The target is a HotDog ACOT-type domain-containing protein from Bacteroidota: MKLINKKICMGKDIGIHGNMFGGILMAWIDEAAAAFATEYCHTPNMITLKVGELLFKKPIKTGNHIRLYGEVAHLGNTSITLNIEVRKYNVYSGEEMVVCTTSITFVRIDDDGNPTGIGESIRAKHERLISEGNAAIN

The starting design is a minibinder of 67 residues: EKIFLVKVFKDGKLIVPFLLVVKSEEAFFKTLAFFDPEIARKLRKDINKPQKVEVGNYTVEVYPLSS

Co-folded model of the target and the binder:
Amino acid sequence: MKLINKKICMGKDIGIHGNMFGGILMAWIDEAAAAFATEYCHTPNMITLKVGELLFKKPIKTGNHIRLYGEVAHLGNTSITLNIEVRKYNVYSGEEMVVCTTSITFVRIDDDGNPTGIGESIRAKHERLISEGNAAIN
Amino acid sequence: EKIFLVKVFKDGKLIVPFLLVVKSEEAFFKTLAFFDPEIARKLRKDINKPQKVEVGNYTVEVYPLSS
Repeated sequence: MKLINKKICMGKDIGIHGNMFGGILMAWIDEAAAAFATEYCHTPNMITLKVGELLFKKPIKTGNHIRLYGEVAHLGNTSITLNIEVRKYNVYSGEEMVVCTTSITFVRIDDDGNPTGIGESIRAKHERLISEGNAAIN
Repeated sequence: EKIFLVKVFKDGKLIVPFLLVVKSEEAFFKTLAFFDPEIARKLRKDINKPQKVEVGNYTVEVYPLSS
């Protein structure tokens, strides 16, 4: 997975129970994933289509350092799906702990807001990256 | 699969809309419990109807999209 953003949980991000509000975390995920997806697909014209199950492991507290990681899980005709991993980062030890995982899908849109194809050059790039990754493993 | 339109507001301002796709009713409640335990406690068990939950300065609106 690639590091796609770094955040610090601040007092403004906390819900009434003293934990980071999940809606704010979702906004962080959407923003970081959108930046990754638009760069990967070479277009700013993408919208969030859906978010898969959010699997939560640990609460996030004020002052926690958060790292967001992403990778392309699937490239469809009009869409890209990312696997997202949210980690708590210990600034003293450098150790990381996974606190949340999800998937998020973006769709490329045309000027009328309709789904449109990602493009052959992006698909060819994606297929080459998959092929090179598989060759490197074996 | 179950599909919901989720809108999250902070201080009355929409901060994120998204479609939530979960495998089960249990997964839906687990996801919303992560947002805040009070939100999960206030959610009605009938997830096939629109609902709105407010906790502190946050509001979550949930609209089921599967029939």

The site centres on target F21 and the helix just after it, where G22 and G23 leave room for large side chains beside I24, L25 and M26. Binder F34 and F35 sit over these glycines, and binder Y58 lies against target F21 and I24. The binder's second strand forms backbone hydrogen bonds with target V51 and E53. Around them lie the target's charged K12, D30 and K50. All structures here are modelled, and every statement about binding is a prediction, not a measurement.

Trial 1 changes the binder by V8S and F34W. Relative to the running best, here the starting design, it is predicted to bind about the same. Serine on the first strand keeps target F21 but loses G23. Tryptophan on the first helix keeps target F56 and trades G22 and L25 for K58 and P59, so gains and losses may cancel. Neither change is kept.

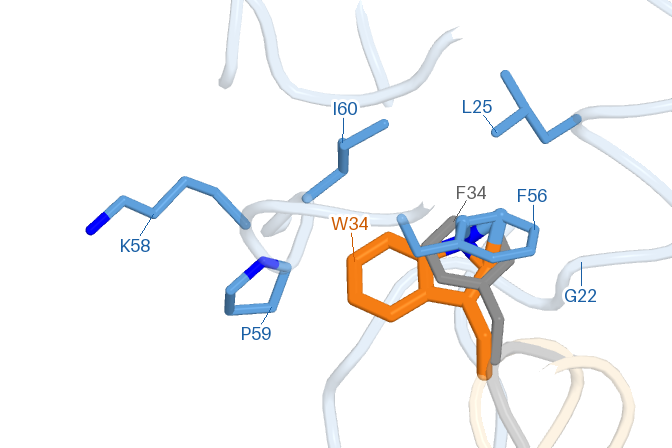
F34W near target G22, L25, F56 and K58, with the old side chain gray, the new one orange and target residues blue. Only one of the repeated predictions is pictured each time, with dashes for its possible hydrogen bonds; the text counts only contacts that most of the models share.

Following K23S and T59Q in trial 2, predicted binding is essentially unaltered. Binder K23, in a loop, only grazes target E53, and binder T59, on the fourth strand, has no lasting contact, so there may be little to lose. The variant cannot be placed reliably on the target and is set aside.

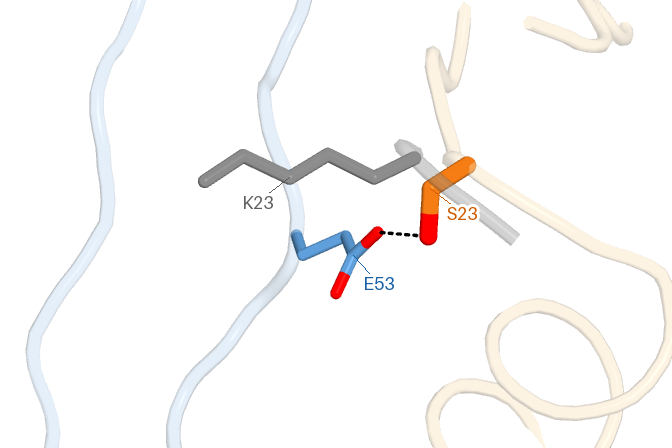
K23S beside target E53.

The V8S, F34W and Y58F variant of trial 3 is expected to bind much like the running best. Tryptophan now keeps target G22, L25 and F56 and adds I60, while binder F58, on the fourth strand, adds target G15. Binder D36 loses its hydrogen bond to target H17, possibly offsetting the extra packing. The starting design stays.

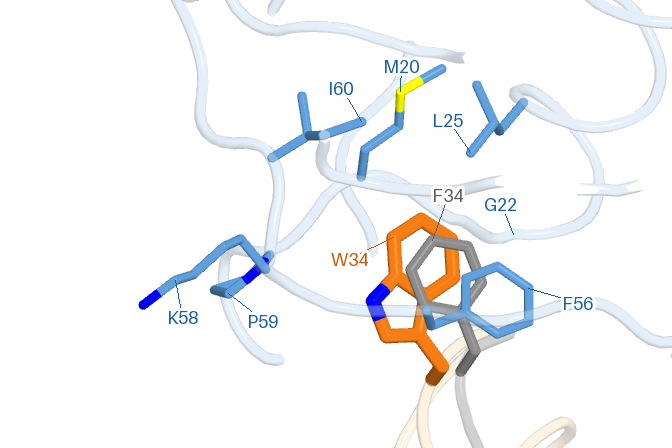
F34W among target G22, L25, F56 and I60.

In trial 4, according to the prediction, L19V, F34Y and D36A make the binder worse at holding the target. The new contacts are uncertain, but valine shortens a side chain lying against target L49 and K50, tyrosine brings a hydroxyl to a nonpolar patch, and alanine cannot replace aspartate's hydrogen bond to target H17. Any of these could contribute, and all are dropped.

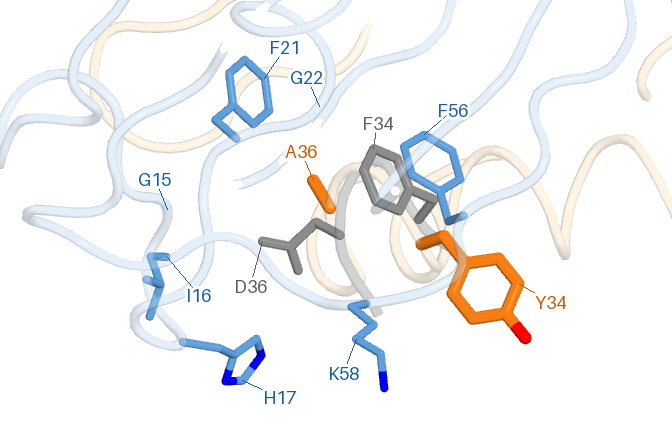
F34Y and D36A near target H17, F21, G22 and F56.

Predicted affinity after L19D, F34W, N57K and Y58F, in trial 5, is improved. Binder K57 reaches from a loop to hydrogen-bond with the backbone of target K12, where asparagine has no regular partner. Binder F58 retains target F21 and I24, binder D19 loses target L49 but keeps the backbone bond to V51, and binder W34 rests only against target F56. The new hydrogen bond plausibly helps, though no change is isolated. All four enter the running best.

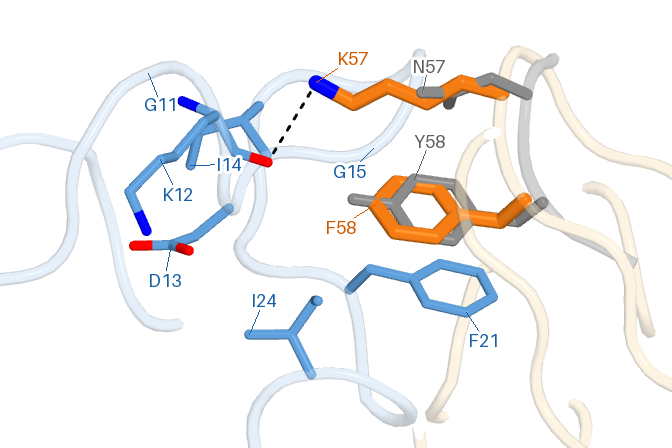
Y58F and N57K near target K12, G15, F21 and I24.

Trial 6 introduces D19E, L20P and F35L. Relative to the running best, it is predicted to bind far worse, and it is discarded. No dependable complex emerges. Proline lacks an amide hydrogen and may distort the strand that pairs with target V51, while leucine removes the flat ring covering target F21, G22, G23 and F56.

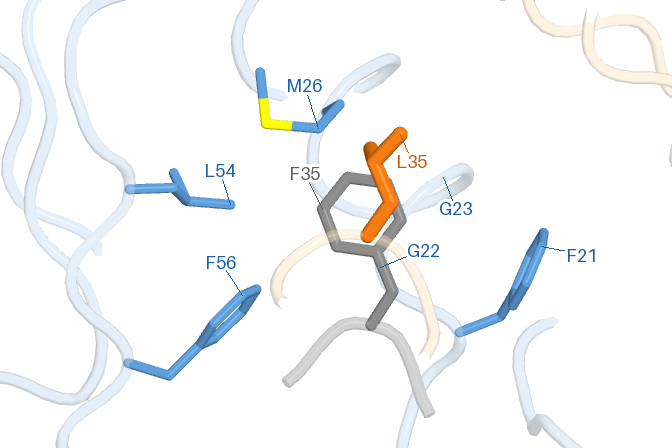
F35L against target F21, G22, G23 and F56.

Following W34F, K57N and F58Y in trial 7, computed binding is reduced, and the binder's placement is uncertain. These reversals leave only L19D from trial 5, so aspartate alone does not reproduce that gain. At least one of binder W34, K57 and F58 appears to matter, and all three stay.

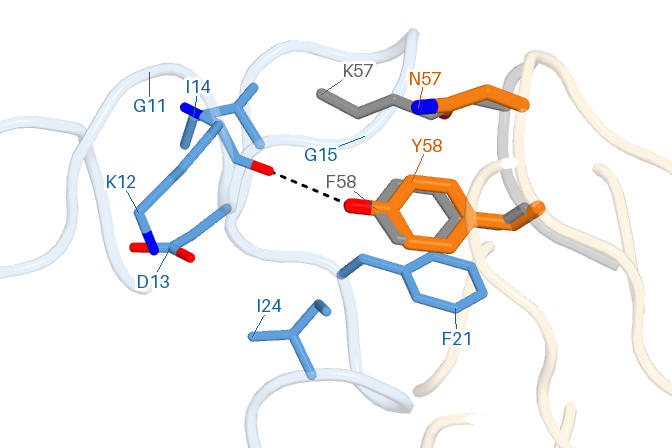
F58Y and K57N near target K12, F21 and I24.

The D19L, W34F, N48D and F58Y variant of trial 8 is predicted to be a weaker binder than the running best. Its contacts are unresolved, and binder N48 sits in a loop with no consistent contact beforehand. Since binder K57 is still present, the lysine may need W34, F58 or D19 alongside it, although N48D could carry its own cost. The variant is dropped.

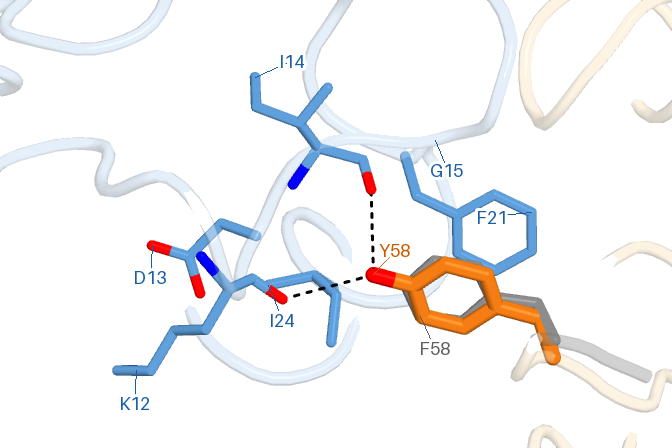
F58Y near target G15, F21 and I24.

In trial 9, V8S and V16K make the binder better at holding the target, according to the prediction. Binder V16, in a loop, lies against target A27 and D30 but offers nothing to the acid's charge. Lysine forms a salt bridge with target D30, while binder S8 touches target F21 instead of G23. Charge pairing is the likelier explanation, since earlier combinations containing V8S bring no gain, but it is not tested alone. Both changes are carried forward.

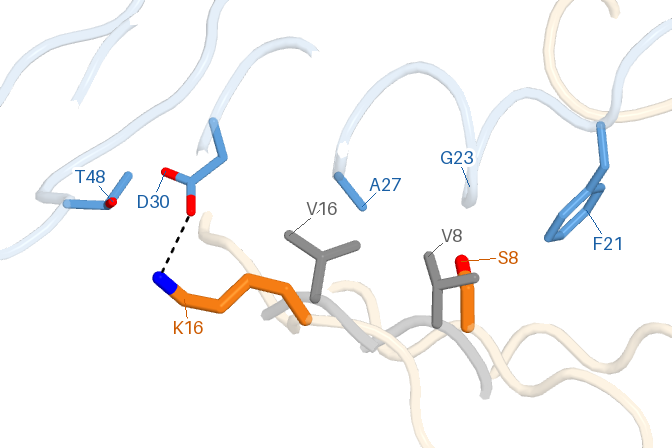
V16K and V8S near target F21, G23, A27 and D30.

Modelled affinity after D19L and K42R, in trial 10, is reduced. Leucine keeps the backbone bond to target V51 and adds packing against target K50, while binder position 42, on the second helix, makes no regular target contact as either lysine or arginine. Binder K23 loses a hydrogen bond to target E53, but other contacts appear, so the cause is unclear. Neither change is kept.

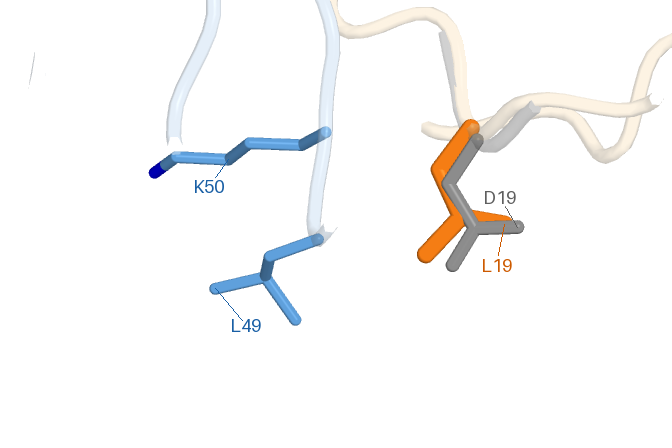
D19L beside target L49 and K50.

Trial 11 pairs D19L with R41E. Relative to the running best, it is expected to bind worse, and it is set aside. Leucine again meets target K50, and binder position 41, on the second helix, has no lasting contact before or after. The contacts do not explain the decline.

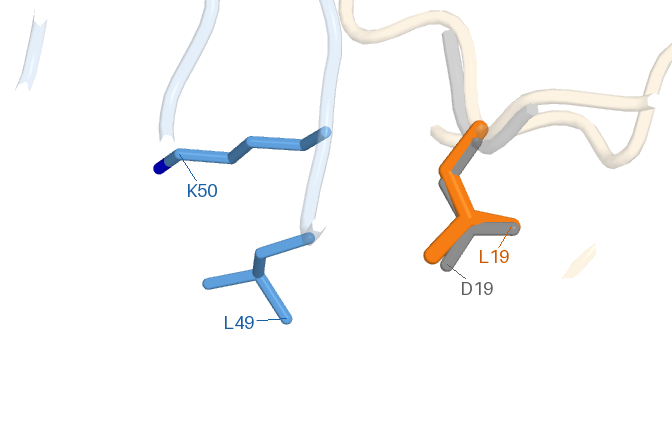
D19L with target L49 and K50.

Following K16Y, V22R, A33W and P37N in trial 12, predicted binding is greatly reduced, with no reliable placement. Tyrosine cannot form the salt bridge to target D30. The other changes replace residues touching target E53 and H17 and add bulk to the binder's first helix, so the loss may have several sources. All four are discarded.

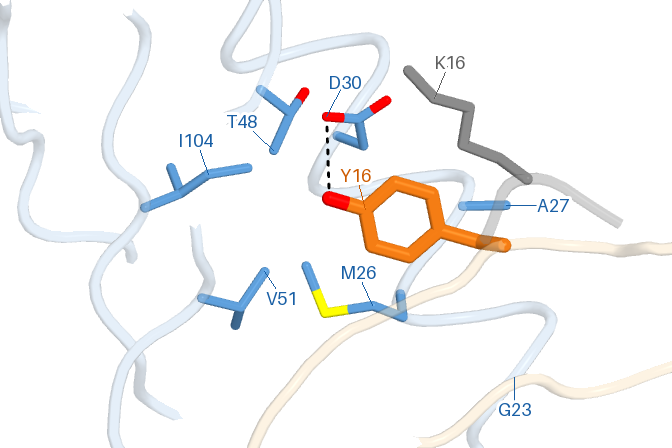
K16Y near target M26, A27 and D30.

The S8N, L20F and F58V variant of trial 13 is expected to be a far weaker binder than the running best, and it is dropped. Its geometry is uncertain, but valine is probably too small to replace a ring spanning target I14, G15, F21 and I24. The larger side chains at binder positions 8 and 20 might also crowd the interface.

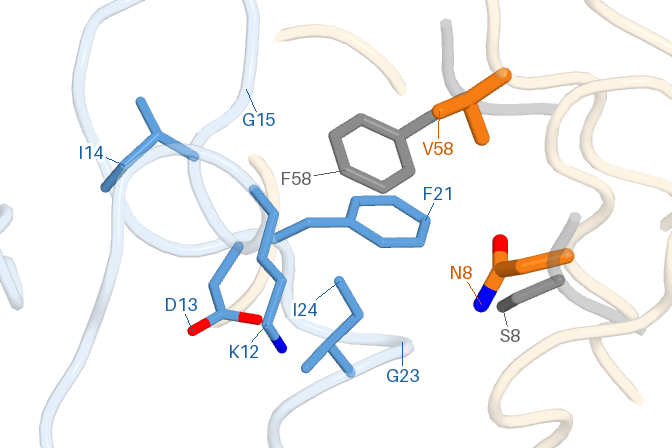
F58V and S8N, with the variant laid onto the earlier design's pose, near target I14, G15, F21 and I24.

In trial 14, according to the prediction, D19L, K23H and F35I make the binder much worse at holding the target. The new contacts cannot be trusted. In the running best, binder F35 covers target F21, G22, G23, M26 and L54, a surface that branched isoleucine may fit poorly. Binder K23's hydrogen bond to target E53 is also at risk. Nothing is carried forward.

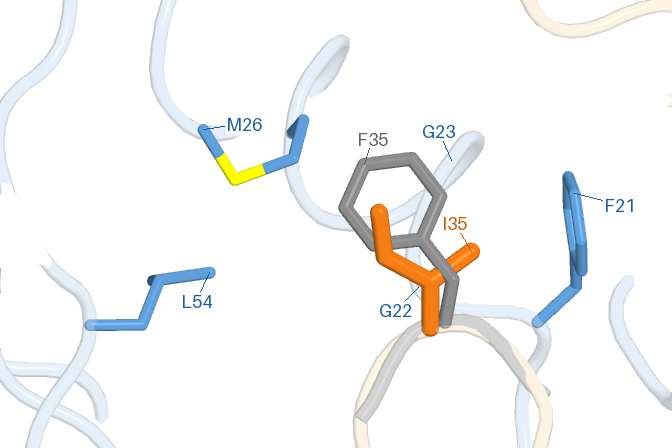
F35I among target F21, G22, G23, M26 and L54.

Computed affinity after K16R, F35R and K57N, in trial 15, is sharply reduced, and no convincing complex forms. Arginine at binder position 16 preserves the positive charge, but at 35 it puts a charge into largely nonpolar surroundings, a likely penalty. Replacing binder K57 may also cost its backbone partner, here target G11. The running best stands.

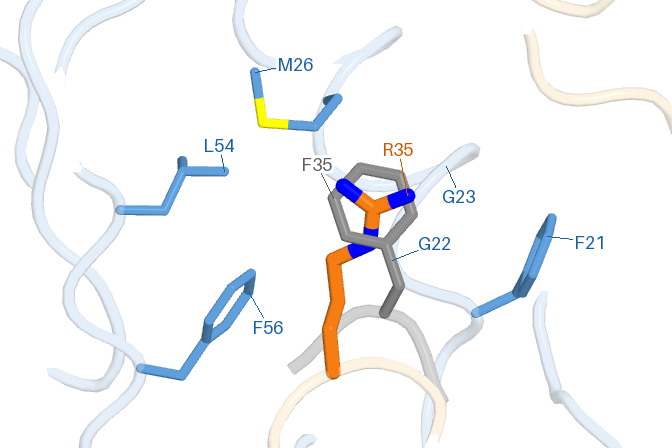
F35R among target F21, G22, M26 and L54.

Trial 16 combines D19L with F28A. Relative to the running best, it is predicted to bind better, and both changes are adopted. Leucine adds the same target K50 contact as in trials 10 and 11, which points to F28A or the combination as the difference. Binder position 28 has no persistent target contact, so shrinking it may let the first helix settle differently. Elsewhere, packing appears at target I16, N19 and I24, while hydrogen bonds to target E53 disappear.

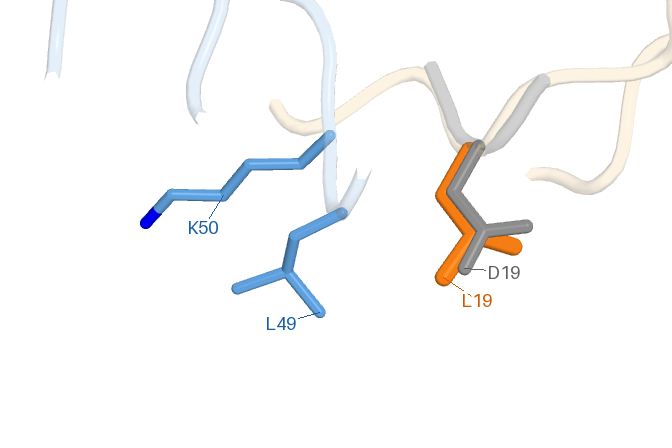
D19L next to target L49 and K50.

Following K16V, W34F, K57N and F58Y in trial 17, modelled binding is reduced. Valine gives up the salt bridge to target D30, and asparagine gives up the hydrogen bond to target K12. Binder position 34 only brushes the target either way. Tyrosine gains hydrogen bonds to the backbone of target K12 and I14, apparently too little to compensate. The reversals are rejected.

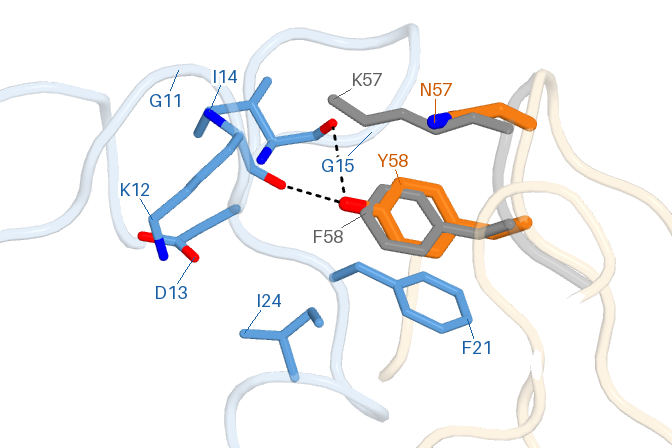
F58Y and K57N near target K12, I14, F21 and I24.

The I39T and F58Q variant of trial 18 is predicted to be a much weaker binder than the running best. Both changes put polar groups in place of nonpolar side chains that touch target F21, and glutamine also removes a ring reaching target D13, I14, G15 and I24. Lost hydrophobic packing is a reasonable inference, though the new arrangement is unresolved. Neither change is kept.

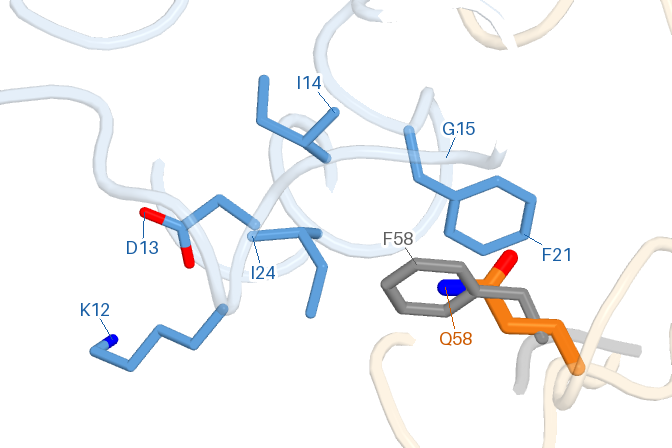
F58Q, with the variant laid onto the earlier design's pose, near target I14, G15, F21 and I24.

In trial 19, A40G, R41E and Q51V make the binder better at holding the target, according to the prediction. None of these positions, on the second helix and third strand, contacts the target consistently, so the effect is presumably indirect. Binder W34 gains target I60 and takes over the backbone bond to target G22 from binder F35. Binder K10, however, loses its hydrogen bond to target K12 and sits near that lysine's like charge. The contacts give no clear explanation, and all three changes are kept.

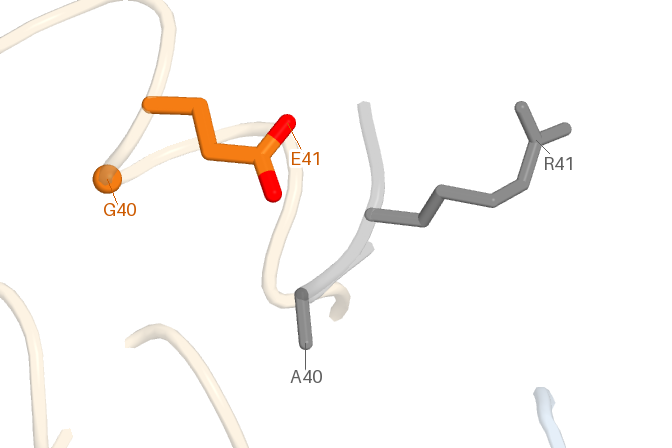
A40G and R41E, with the old binder laid onto the new pose and no target residue close enough to draw.

The trial 19 design is the overall best, and it is predicted to bind far better than the start, with a confidently modelled interface. It carries V8S, V16K, F28A, F34W, A40G, R41E, Q51V, N57K and Y58F.

Its sequence is: EKIFLVKSFKDGKLIKPFLLVVKSEEAAFKTLAWFDPEIGEKLRKDINKPVKVEVGKFTVEVYPLSS

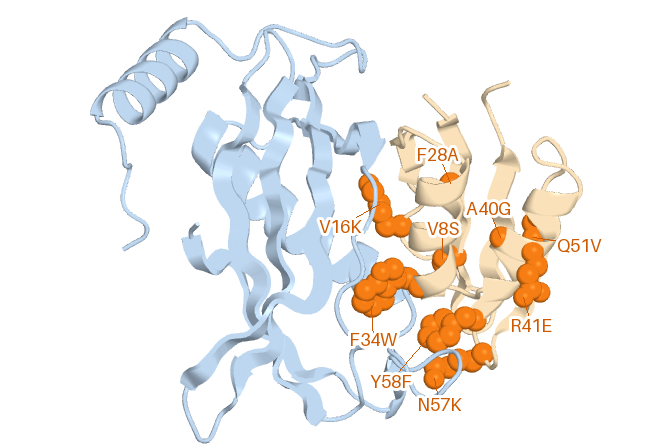
The final complex, with the target pale blue, the binder pale orange and side chains that differ from the start as orange spheres.

For this target, the predictions favor an aromatic centre. Binder F35 covers target F21, G22 and G23, and binder F58 lies against target G15, F21 and I24. Binder W34 reaches target L25, L54, F56, I60 and C100, although its advantage over phenylalanine is never isolated. At the rim, they favor lysine at binder position 16, facing target D30, and at 57, within reach of the backbone of target K12. The binder's second strand should keep its backbone pairing with target V51 through binder positions 19 and 21. Both leucine and aspartate at 19 support this pairing, and neither is consistently preferred.

The changes to avoid are aliphatic or charged replacements for binder F35, small or polar nonaromatic replacements for binder F58, and probably proline in the pairing strand. Every such variant is predicted to bind far worse, though each carries other changes too. Positions outside the interface remain worth varying, provided the aromatic centre, the two lysines and the paired strand are preserved.